The target is a Tsi6 domain-containing protein from Bacteroidota.

Target sequence: MTNTENLRNACEAASQVFAKINKGRYIDLQSKLEYCIGSYDHDKNPVGLYEFGEVAVMELKAFKEQNPRKVNKKIIEDLEKSLKS

Starting antibody Fv, with heavy (HC) and light (LC) chains each numbered sequentially: VH: QVQLVQSGAEVKKPGASVKVSCRASGYIVGRANISWVRQAPGQGLEWMGWIMHGAGKTDYSQKLQGRVTMTTDTSTNTVYMELRTLQSDDTAVYYCARMSKWDVVIETPAQKSVWGQGTTVTVSS VL: DVVMTQSPLSLPVTLGQPASISCRSSQSLLDPFGEISLNWFQQGPGQSPRRLIYKASNRASGVPDRFSGSGSGTDFTLKISRVEAEDVGVYYCMQKAHSPYTFGGGTKVEIK

Here is the predicted structure of the unmutated complex.
């Protein structure tokens, strides 16, 4: 599995967390992640995944701080690792 | 603190090539979208293209297509811009800048706009 | 290519007074998310540009609140509510909704 495919899958996992939250700015972020996943699946251009993946890390950490049982730390760790590769 | 540090000034003759480096320093991890922008003396800003650092994906201004090549070296966290077949009107200050493709609702540290100090390229006979 | 037209080209202002800079695009600047891909940059004398505004109206990190951006469609405005000495320089609008990214011609702000 390529580094960008790992990033794509990590972004999808983050999107699913935001879909469960289903409120406020997380709806908008989830929608943008899904657009970027679809765009990557079409032409393998990972630009959006890198850019919105960074936003997703920040938002997951902030949400986990107030809701520790609602975010698996592995989701954050996998996404951070994928953004660095 | 993120910085983009560019290579030094260059003096070239018409027909030559120039290759300018742009090294990211500070705590940047992952891949960034680096644009190159030039500014002729006393003139405005002209976007040349971007490269996705590390991934190697590029988009060049059509005006410069065929003369410009952008590359990366992930081991040194450096981006290069090469401009070939130089003419006198390529005399300019050349900047690298981190410019995300998409602007988010809240600017993140990873998506903050950062510009290099500029590299003066003079093309003269 | 999208043409970005700025006015005025030169803007002498008195310290403490407001300044207003106009930018018009030849095409819509909406991205696929419906966001406006219009940025404003400031370049001080002998300095690299820095971003002031993104998405037409959002101030970049560290930009004083005397700077504001507005506009929609193809007409955009940058305002400085009270010009300070450090505000001298050239201001550029830029679009990145369409490749190639294009800048306006610049507006030189000077203290008179």
């Amino acid at each position: 599995m390529t580094n960008t495919e790992n990033l794509r899958n990590a972004c999808e996992a983050a999107s699913q967390v935001f879909a469960k939250i289903n409120k406020g700015r997380y709806i908008d972020l989830q929608s943008k992640l899904e657009y970027c996943i679809g765009s990557y699946d079409h032409d393998k251009n990972p630009v959006g995944l890198y850019e919105f993946g960074e936003v997703a890390v920040m938002e997951l950490k902030a949400f986990k701080e107030q809701n520790p049982r609602k975010v698996n730390k592995k989701i954050i760790e996998d996404l951070e690792k994928s953004l660095k590769s | 603190q993120v910085q983009l540090v560019q290579s030094g000034a260059e003096v070239k003759k018409p027909g030559a090539s120039v290759k300018v480096s742009c090294r990211a320093s500070g705590y940047i991890v992952g891949r960034a979208n680096i644009s190159w922008v030039r500014q002729a003396p006393g003139q405005g800003l002209e976007w040349m293209g971007w490269i996705m650092h590390g991934a190697g994906k590029t988009d060049y201004s059509q005006k410069l297509q065929g003369r410009v090549t952008m590359t990366t070296d992930t081991s040194t966290n450096t981006v290069y811009m090469e401009l070939r077949t130089l003419q006198s009107d390529d005399t300019a200050v050349y900047y690298c800048a981190r410019m995300s493709k998409w602007d988010v609702v809240i600017e993140t540290p990873a998506q903050k706009s950062v510009w290099g100090q500029g590299t003066t390229v003079t093309v003269s006979s | 290519d999208v043409v970005m037209t700025q006015s005025p080209l030169s803007l002498p202002v008195t310290l403490g007074q407001p300044a207003s800079i106009s930018c018009r695009s030849s095409q819509s600047l909406l991205d696929p998310f419906g966001e406006i891909s219009l940025n404003w940059f400031q370049q001080g004398p002998g300095q690299s540009p820095r971003r002031l505004i993104y998405k037409a109206s959002n101030r970049a990190s560290g930009v004083p609140d005397r700077f504001s951006g507005s506009g929609s469609g193809t007409d955009f405005t940058l305002k400085i509510s009270r010009v300070e000495a450090e505000d001298v320089g050239v201001y550029y609008c830029m679009q990145k909704a369409h490749s190639p990214y294009t800048f306006g011609g610049g507006t030189k702000v000077e203290i008179k």

All structures and binding outcomes here are a computer model's predictions, not measurements.

Q: How does HC Val104 to Pro look for binding?

A: Very poor; predicted binding deteriorates sharply. Val104, in CDR-H3, rests against the target's Phe52 and Val55, a hydrophobic patch suited to its branched side chain. With proline, the model finds no reliable docking position. Proline restricts the backbone and may distort the loop. The change is dropped.

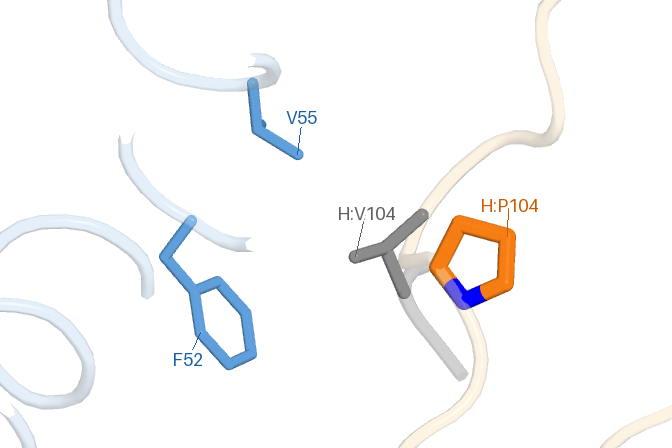
HC Val104 to Pro, overlaid on the parent's pose by target Phe52 and Val55, with the old side chain gray, the new one orange and target residues blue. Only one of the repeated predictions is pictured each time, with dashes for its possible hydrogen bonds; the text counts only contacts that most of the models share.

Q: Do HC Gly30 to Tyr and HC Trp102 to Tyr together weaken the interaction with the target?

A: No, the predicted interaction tightens. In CDR-H1, Gly30 only grazes target Leu83, whereas Tyr30 lies against Glu54, Glu80, Leu83 and Lys84, hydrogen-bonding to Glu80 and, through backbone, to Glu54. In CDR-H3, Tyr102 keeps tryptophan's contact with target Phe52 and its backbone hydrogen bond to Glu51, and adds Gly48. HC Gln111 loses its hydrogen bond to the target's Glu51 backbone. Filling the space at position 30 plausibly helps, though the pair cannot be separated. Both enter the parent sequence.

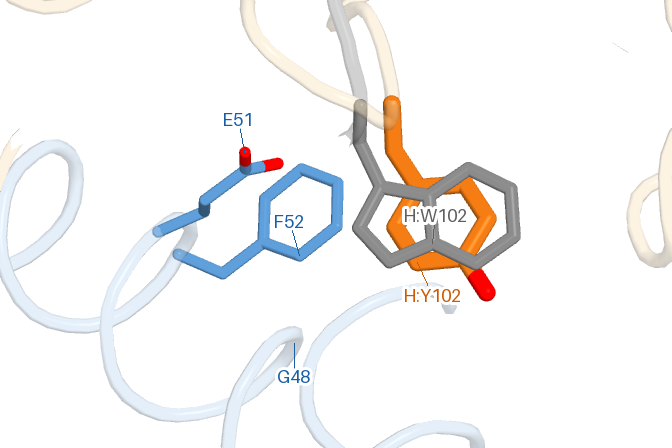
HC Trp102 to Tyr, with target Gly48, Glu51 and Phe52.

Q: Is LC Glu35 to Trp an upgrade over the parent sequence for binding?

A: No, it is predicted to be a large downgrade. Glu35, in CDR-L1, forms a salt bridge with target Lys32, although it also sits near the like-charged Asp28. The tryptophan variant has no dependable modelled pose. Losing the charge pair, adding a bulky ring, or both could be responsible. Glutamate stays.

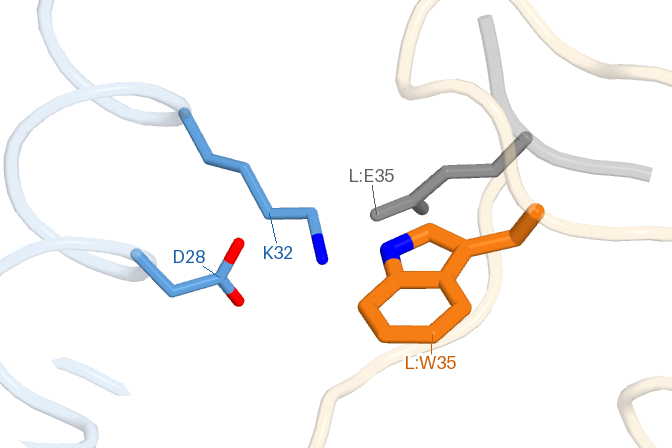
LC Glu35 to Trp, with target Asp28 and Lys32.

Q: Is the HC Arg31 to Pro variant worse at binding than the parent sequence?

A: No, it is predicted to be better. Arg31, in CDR-H1, touches target Tyr50, Glu54 and Leu83, with hydrogen bonds to Glu54 and the backbone of Leu83 and Ser85. Proline keeps only the Tyr50 contact, so the contacts do not explain the gain. Perhaps it stiffens the loop in a useful shape. Pro31 is carried forward.

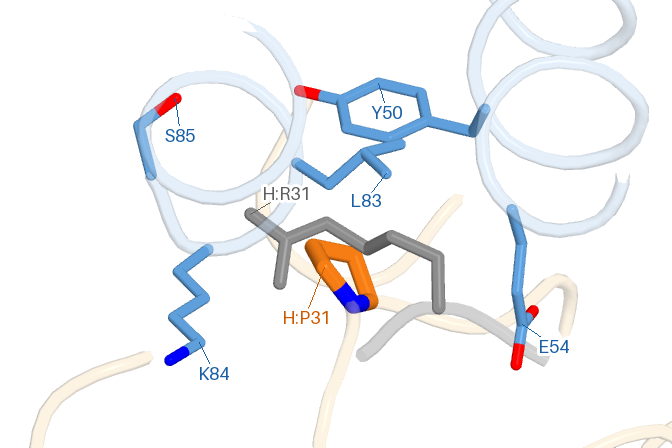
HC Arg31 to Pro, with target Tyr50, Glu54, Leu83, Lys84 and Ser85.

Q: Does HC Tyr102 to Val give better affinity than the parent sequence has?

A: No, the computed affinity is much poorer. Tyr102 covers target Gly48 and Phe52 while its backbone bonds to Glu51; with valine, the binder cannot be placed with confidence. Both tryptophan and tyrosine work here, suggesting that this surface needs an aromatic ring's breadth. Tyrosine remains.

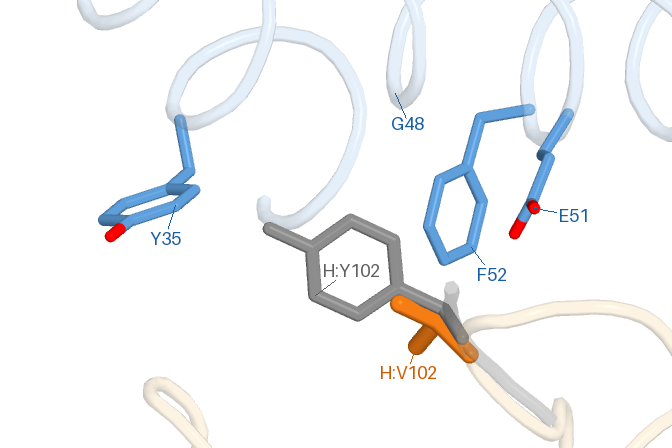
HC Tyr102 to Val, with target Tyr35, Gly48, Glu51 and Phe52.

Q: What happens to binding when the binder carries HC Tyr30 to Asp?

A: Modelled binding probably deteriorates, and by a lot. The ring's contacts with target Glu54, Leu83 and Lys84 disappear, and a negative charge lands near Glu54. Lost packing and repulsion likely compound each other. The change is discarded.

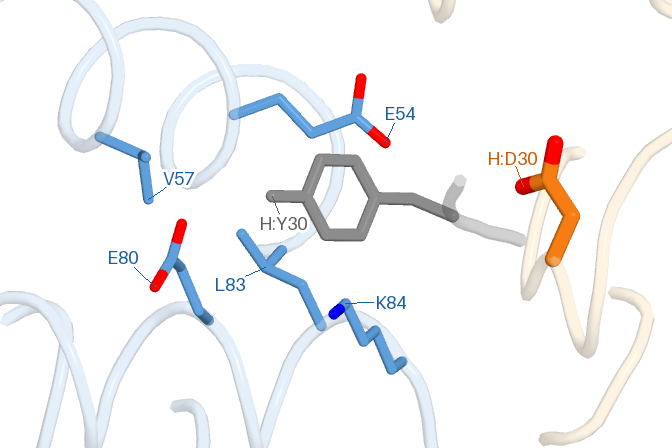
HC Tyr30 to Asp, with target Glu54, Val57, Glu80, Leu83 and Lys84.

Q: How does HC Met52 to Leu look for binding?

A: Promising: predicted binding improves. Met52, in CDR-H2, sits against target Val47 and Tyr50. Leucine keeps both and also reaches Pro46. Its branched, less flexible side chain may fit this nonpolar patch more snugly. Leu52 joins the parent sequence.

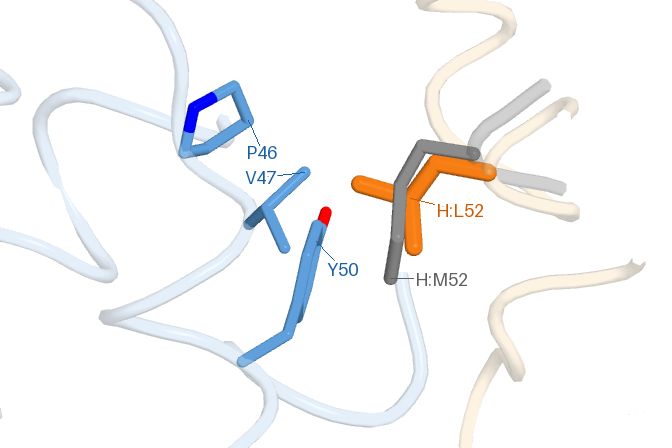
HC Met52 to Leu, with target Pro46, Val47 and Tyr50.

Q: Do HC Ser100 to Thr and LC Pro32 to Ile together weaken the interaction?

A: Yes, they weaken the modelled interaction. In CDR-H3, threonine leans on target Glu51, which serine only brushes. In CDR-L1, isoleucine meets target Tyr35 just as proline does. These contacts do not account for the decline. Losing proline's hold on the loop is one possibility, but neither change is tested alone. Neither is kept.

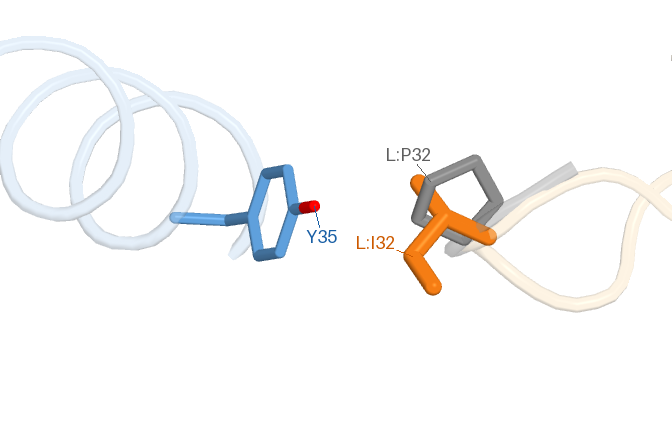
LC Pro32 to Ile, with target Tyr35.

Q: Is HC Thr108 to Lys an upgrade for binding?

A: No, it is predicted to be a sideways move. Thr108, in CDR-H3, touches target Met58, while lysine finds no lasting partner. Meanwhile, HC Ile106 gains a contact with target Glu54. That may offset the loss, or position 108 may simply contribute little. The parent sequence stands.

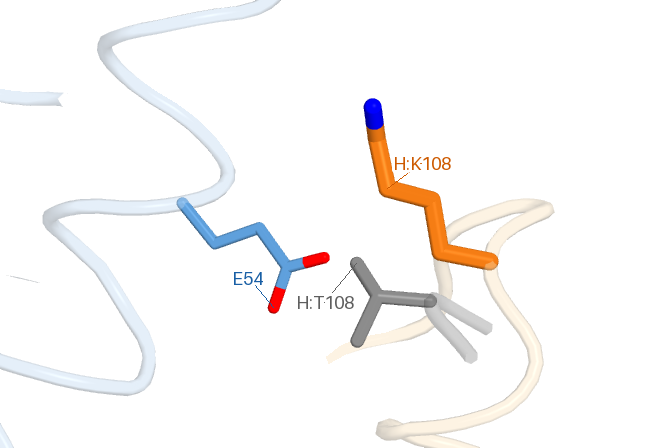
HC Thr108 to Lys, with the parent binder overlaid on the new pose by target Glu54.

Q: Is the HC Ser100 to Arg variant worse at binding than the parent sequence?

A: No, the prediction is that it binds better. Where serine hardly reaches target Glu51, arginine lies along it, hydrogen-bonds to its backbone and forms a salt bridge with Glu54. A long, positive side chain seems well matched to this acidic stretch of helix. Arg100 is adopted.

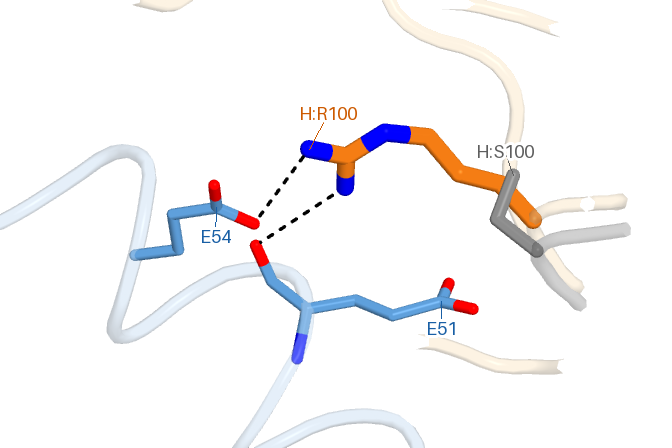
HC Ser100 to Arg, with target Glu51 and Glu54.

Q: Does LC Phe33 to Glu give better affinity than the parent sequence has?

A: No, expected affinity is far poorer. Phe33, in CDR-L1, nestles among target Lys32, Tyr35 and Phe52, and the glutamate variant yields no trustworthy pose. Even with a lysine nearby, a carboxylate appears to be a poor substitute for a ring in this largely aromatic setting. Phenylalanine stays.

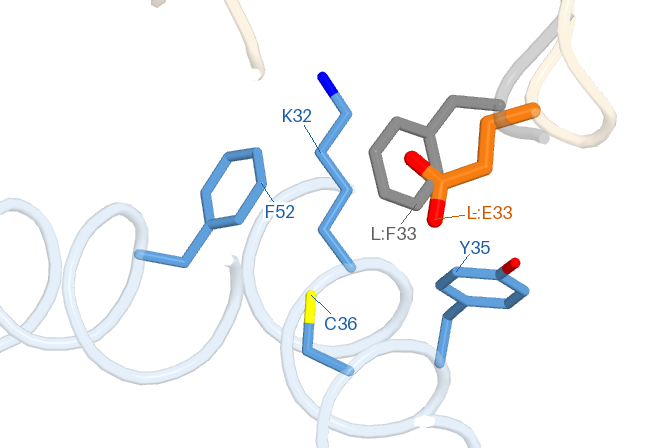
LC Phe33 to Glu, overlaid on the parent's pose by target Lys32, Tyr35, Cys36 and Phe52.

Q: What happens to binding with HC Ala55 to Val and HC Gln111 to Leu?

A: Predicted binding probably improves. In CDR-H2, valine keeps alanine's contact with target Tyr50. In CDR-H3, Gln111 has no stable contact in the parent sequence, but leucine settles against target Glu54 and Met58. HC Tyr102 loses touch with target Gly48. Added nonpolar surface is a plausible cause, though the credit cannot be divided. Both changes are carried forward.

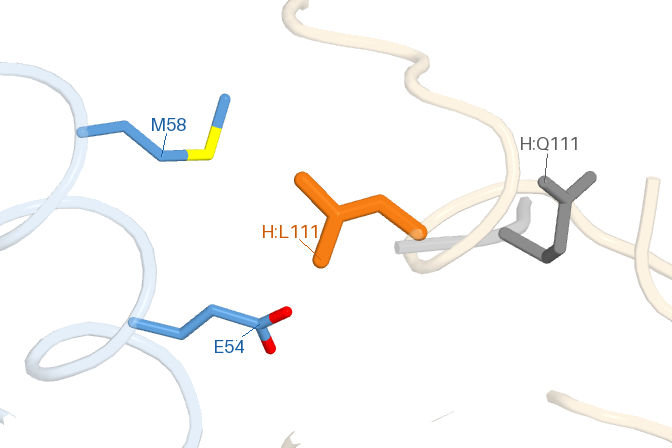
HC Gln111 to Leu, with target Glu54 and Met58.

Q: How do HC Arg100 to Ser and LC Pro32 to Ala look for binding?

A: Poor; computed binding deteriorates. Serine gives up arginine's packing and hydrogen bond at target Glu51, while alanine still touches target Tyr35. Elsewhere, HC Tyr102, Thr108 and Leu111 gain contacts with target Gly48, Glu54 and Glu51 respectively, and HC Trp50 loses target Val47. The decline fits arginine's earlier benefit, but removing the proline may contribute too. Both changes are dropped.

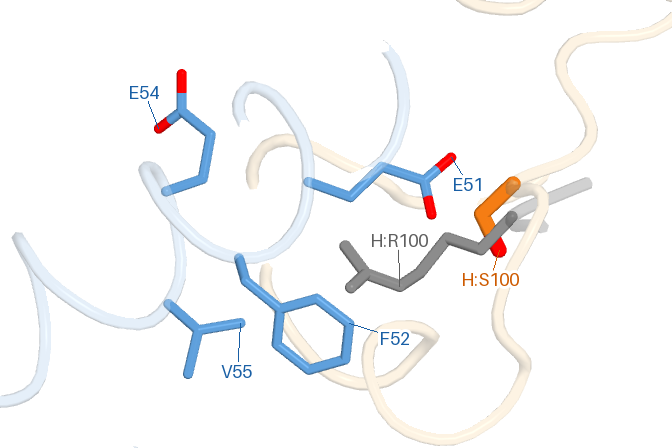
HC Arg100 to Ser, with target Glu51, Phe52, Glu54 and Val55.

Q: Do HC Tyr30 to Phe and HC Thr108 to Ser together weaken the interaction?

A: No, the predicted interaction is essentially unaffected. Phenylalanine keeps tyrosine's contacts with target Glu54, Leu83 and Lys84 and adds Glu80. Serine rests on target Met58, which threonine now only skims, and HC Val104 regains target Val55. Unless the changes cancel, the ring at position 30 seems to matter more than its hydroxyl. The parent sequence is retained.

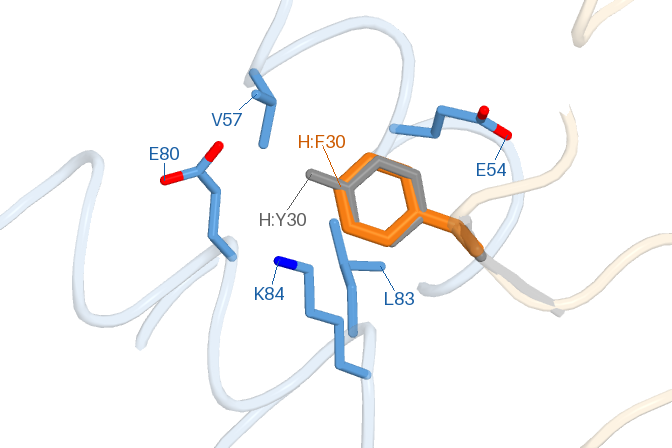
HC Tyr30 to Phe, with target Glu54, Val57, Glu80, Leu83 and Lys84.

Q: Is HC Asn33 to Arg an upgrade over the parent sequence?

A: No, it is a steep downgrade in predicted binding. Asn33, in CDR-H1, lightly touches target Val47 and Glu51. With arginine, the model settles on no convincing arrangement. There may be too little room for so long a side chain, despite the nearby acid. Asparagine remains.

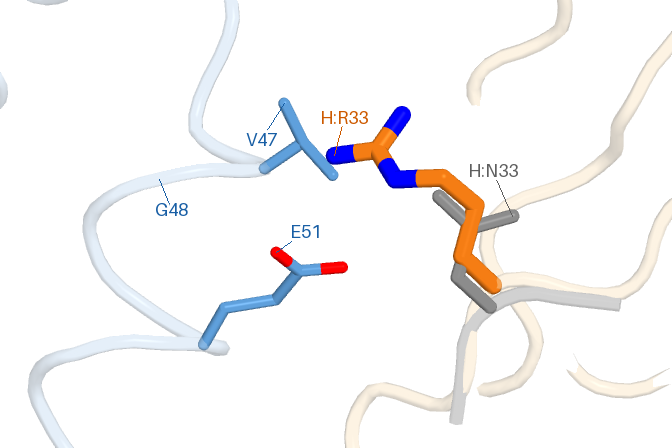
HC Asn33 to Arg, overlaid on the parent's pose by target Val47, Gly48 and Glu51.

Q: With HC Val55 and Leu111 now in place, is the LC Phe33 to Glu variant worse at binding than the parent sequence?

A: Yes, it is predicted to be far worse. This time there is a pose: glutamate hydrogen-bonds to target Ser31 and still touches Tyr35, but loses the ring's contacts with Lys32 and Phe52. HC Asn33 gains a hydrogen bond to target Glu51, HC Tyr102 picks up target Tyr35 and Gly48, and HC Lys57 loses target Asn45. The new contacts apparently cannot replace the aromatic packing, and the change is not kept.

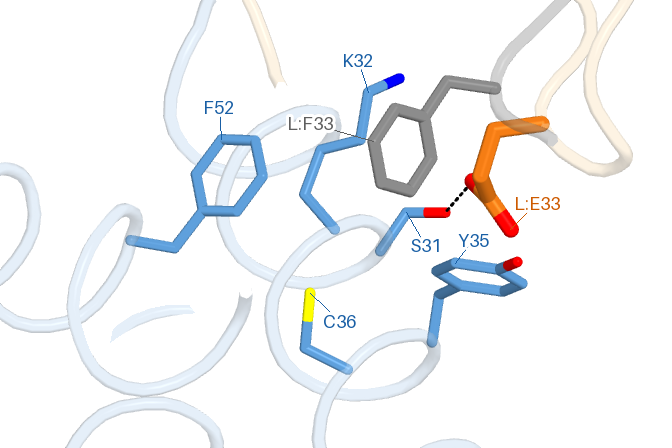
LC Phe33 to Glu, with target Ser31, Lys32, Tyr35, Cys36 and Phe52.

The best design overall comes from the step that adds HC Val55 and Leu111, and it also carries HC Tyr30, Pro31, Leu52, Arg100 and Tyr102. It has a confidently modelled interface and is predicted to bind far better than the starting antibody.

Its sequence: VH: QVQLVQSGAEVKKPGASVKVSCRASGYIVYPANISWVRQAPGQGLEWMGWILHGVGKTDYSQKLQGRVTMTTDTSTNTVYMELRTLQSDDTAVYYCARMRKYDVVIETPALKSVWGQGTTVTVSS VL: DVVMTQSPLSLPVTLGQPASISCRSSQSLLDPFGEISLNWFQQGPGQSPRRLIYKASNRASGVPDRFSGSGSGTDFTLKISRVEAEDVGVYYCMQKAHSPYTFGGGTKVEIK

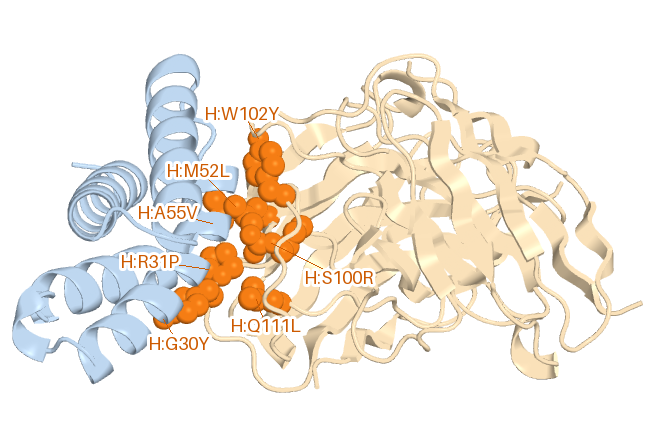
The whole final complex, with the target pale blue, the binder pale orange and side chains that differ from the start as orange spheres.

The predictions favor aromatic rings at three places: HC position 30 against target Glu54, Leu83 and Lys84; HC position 102 against target Phe52; and LC position 33 among target Lys32, Tyr35 and Phe52. They favor compact nonpolar residues around target Val47 and Tyr50, namely HC Pro31 and Leu52. HC Val55 on target Tyr50 and HC Leu111 on target Met58 are supported only as a pair.

Target Glu51 anchors the polar contacts, taking backbone hydrogen bonds from HC Lys101 and Tyr102, and arginine is preferred beside it at HC position 100. LC Glu35, paired with target Lys32, and HC Val104, on target Phe52, are worth keeping. So, less certainly, is LC Pro32, while HC position 108 appears tolerant.

The predictions argue against acids in place of the rings at HC 30 or LC 33, valine at HC 102, proline at HC 104, and bulky replacements at HC 33 or LC 35.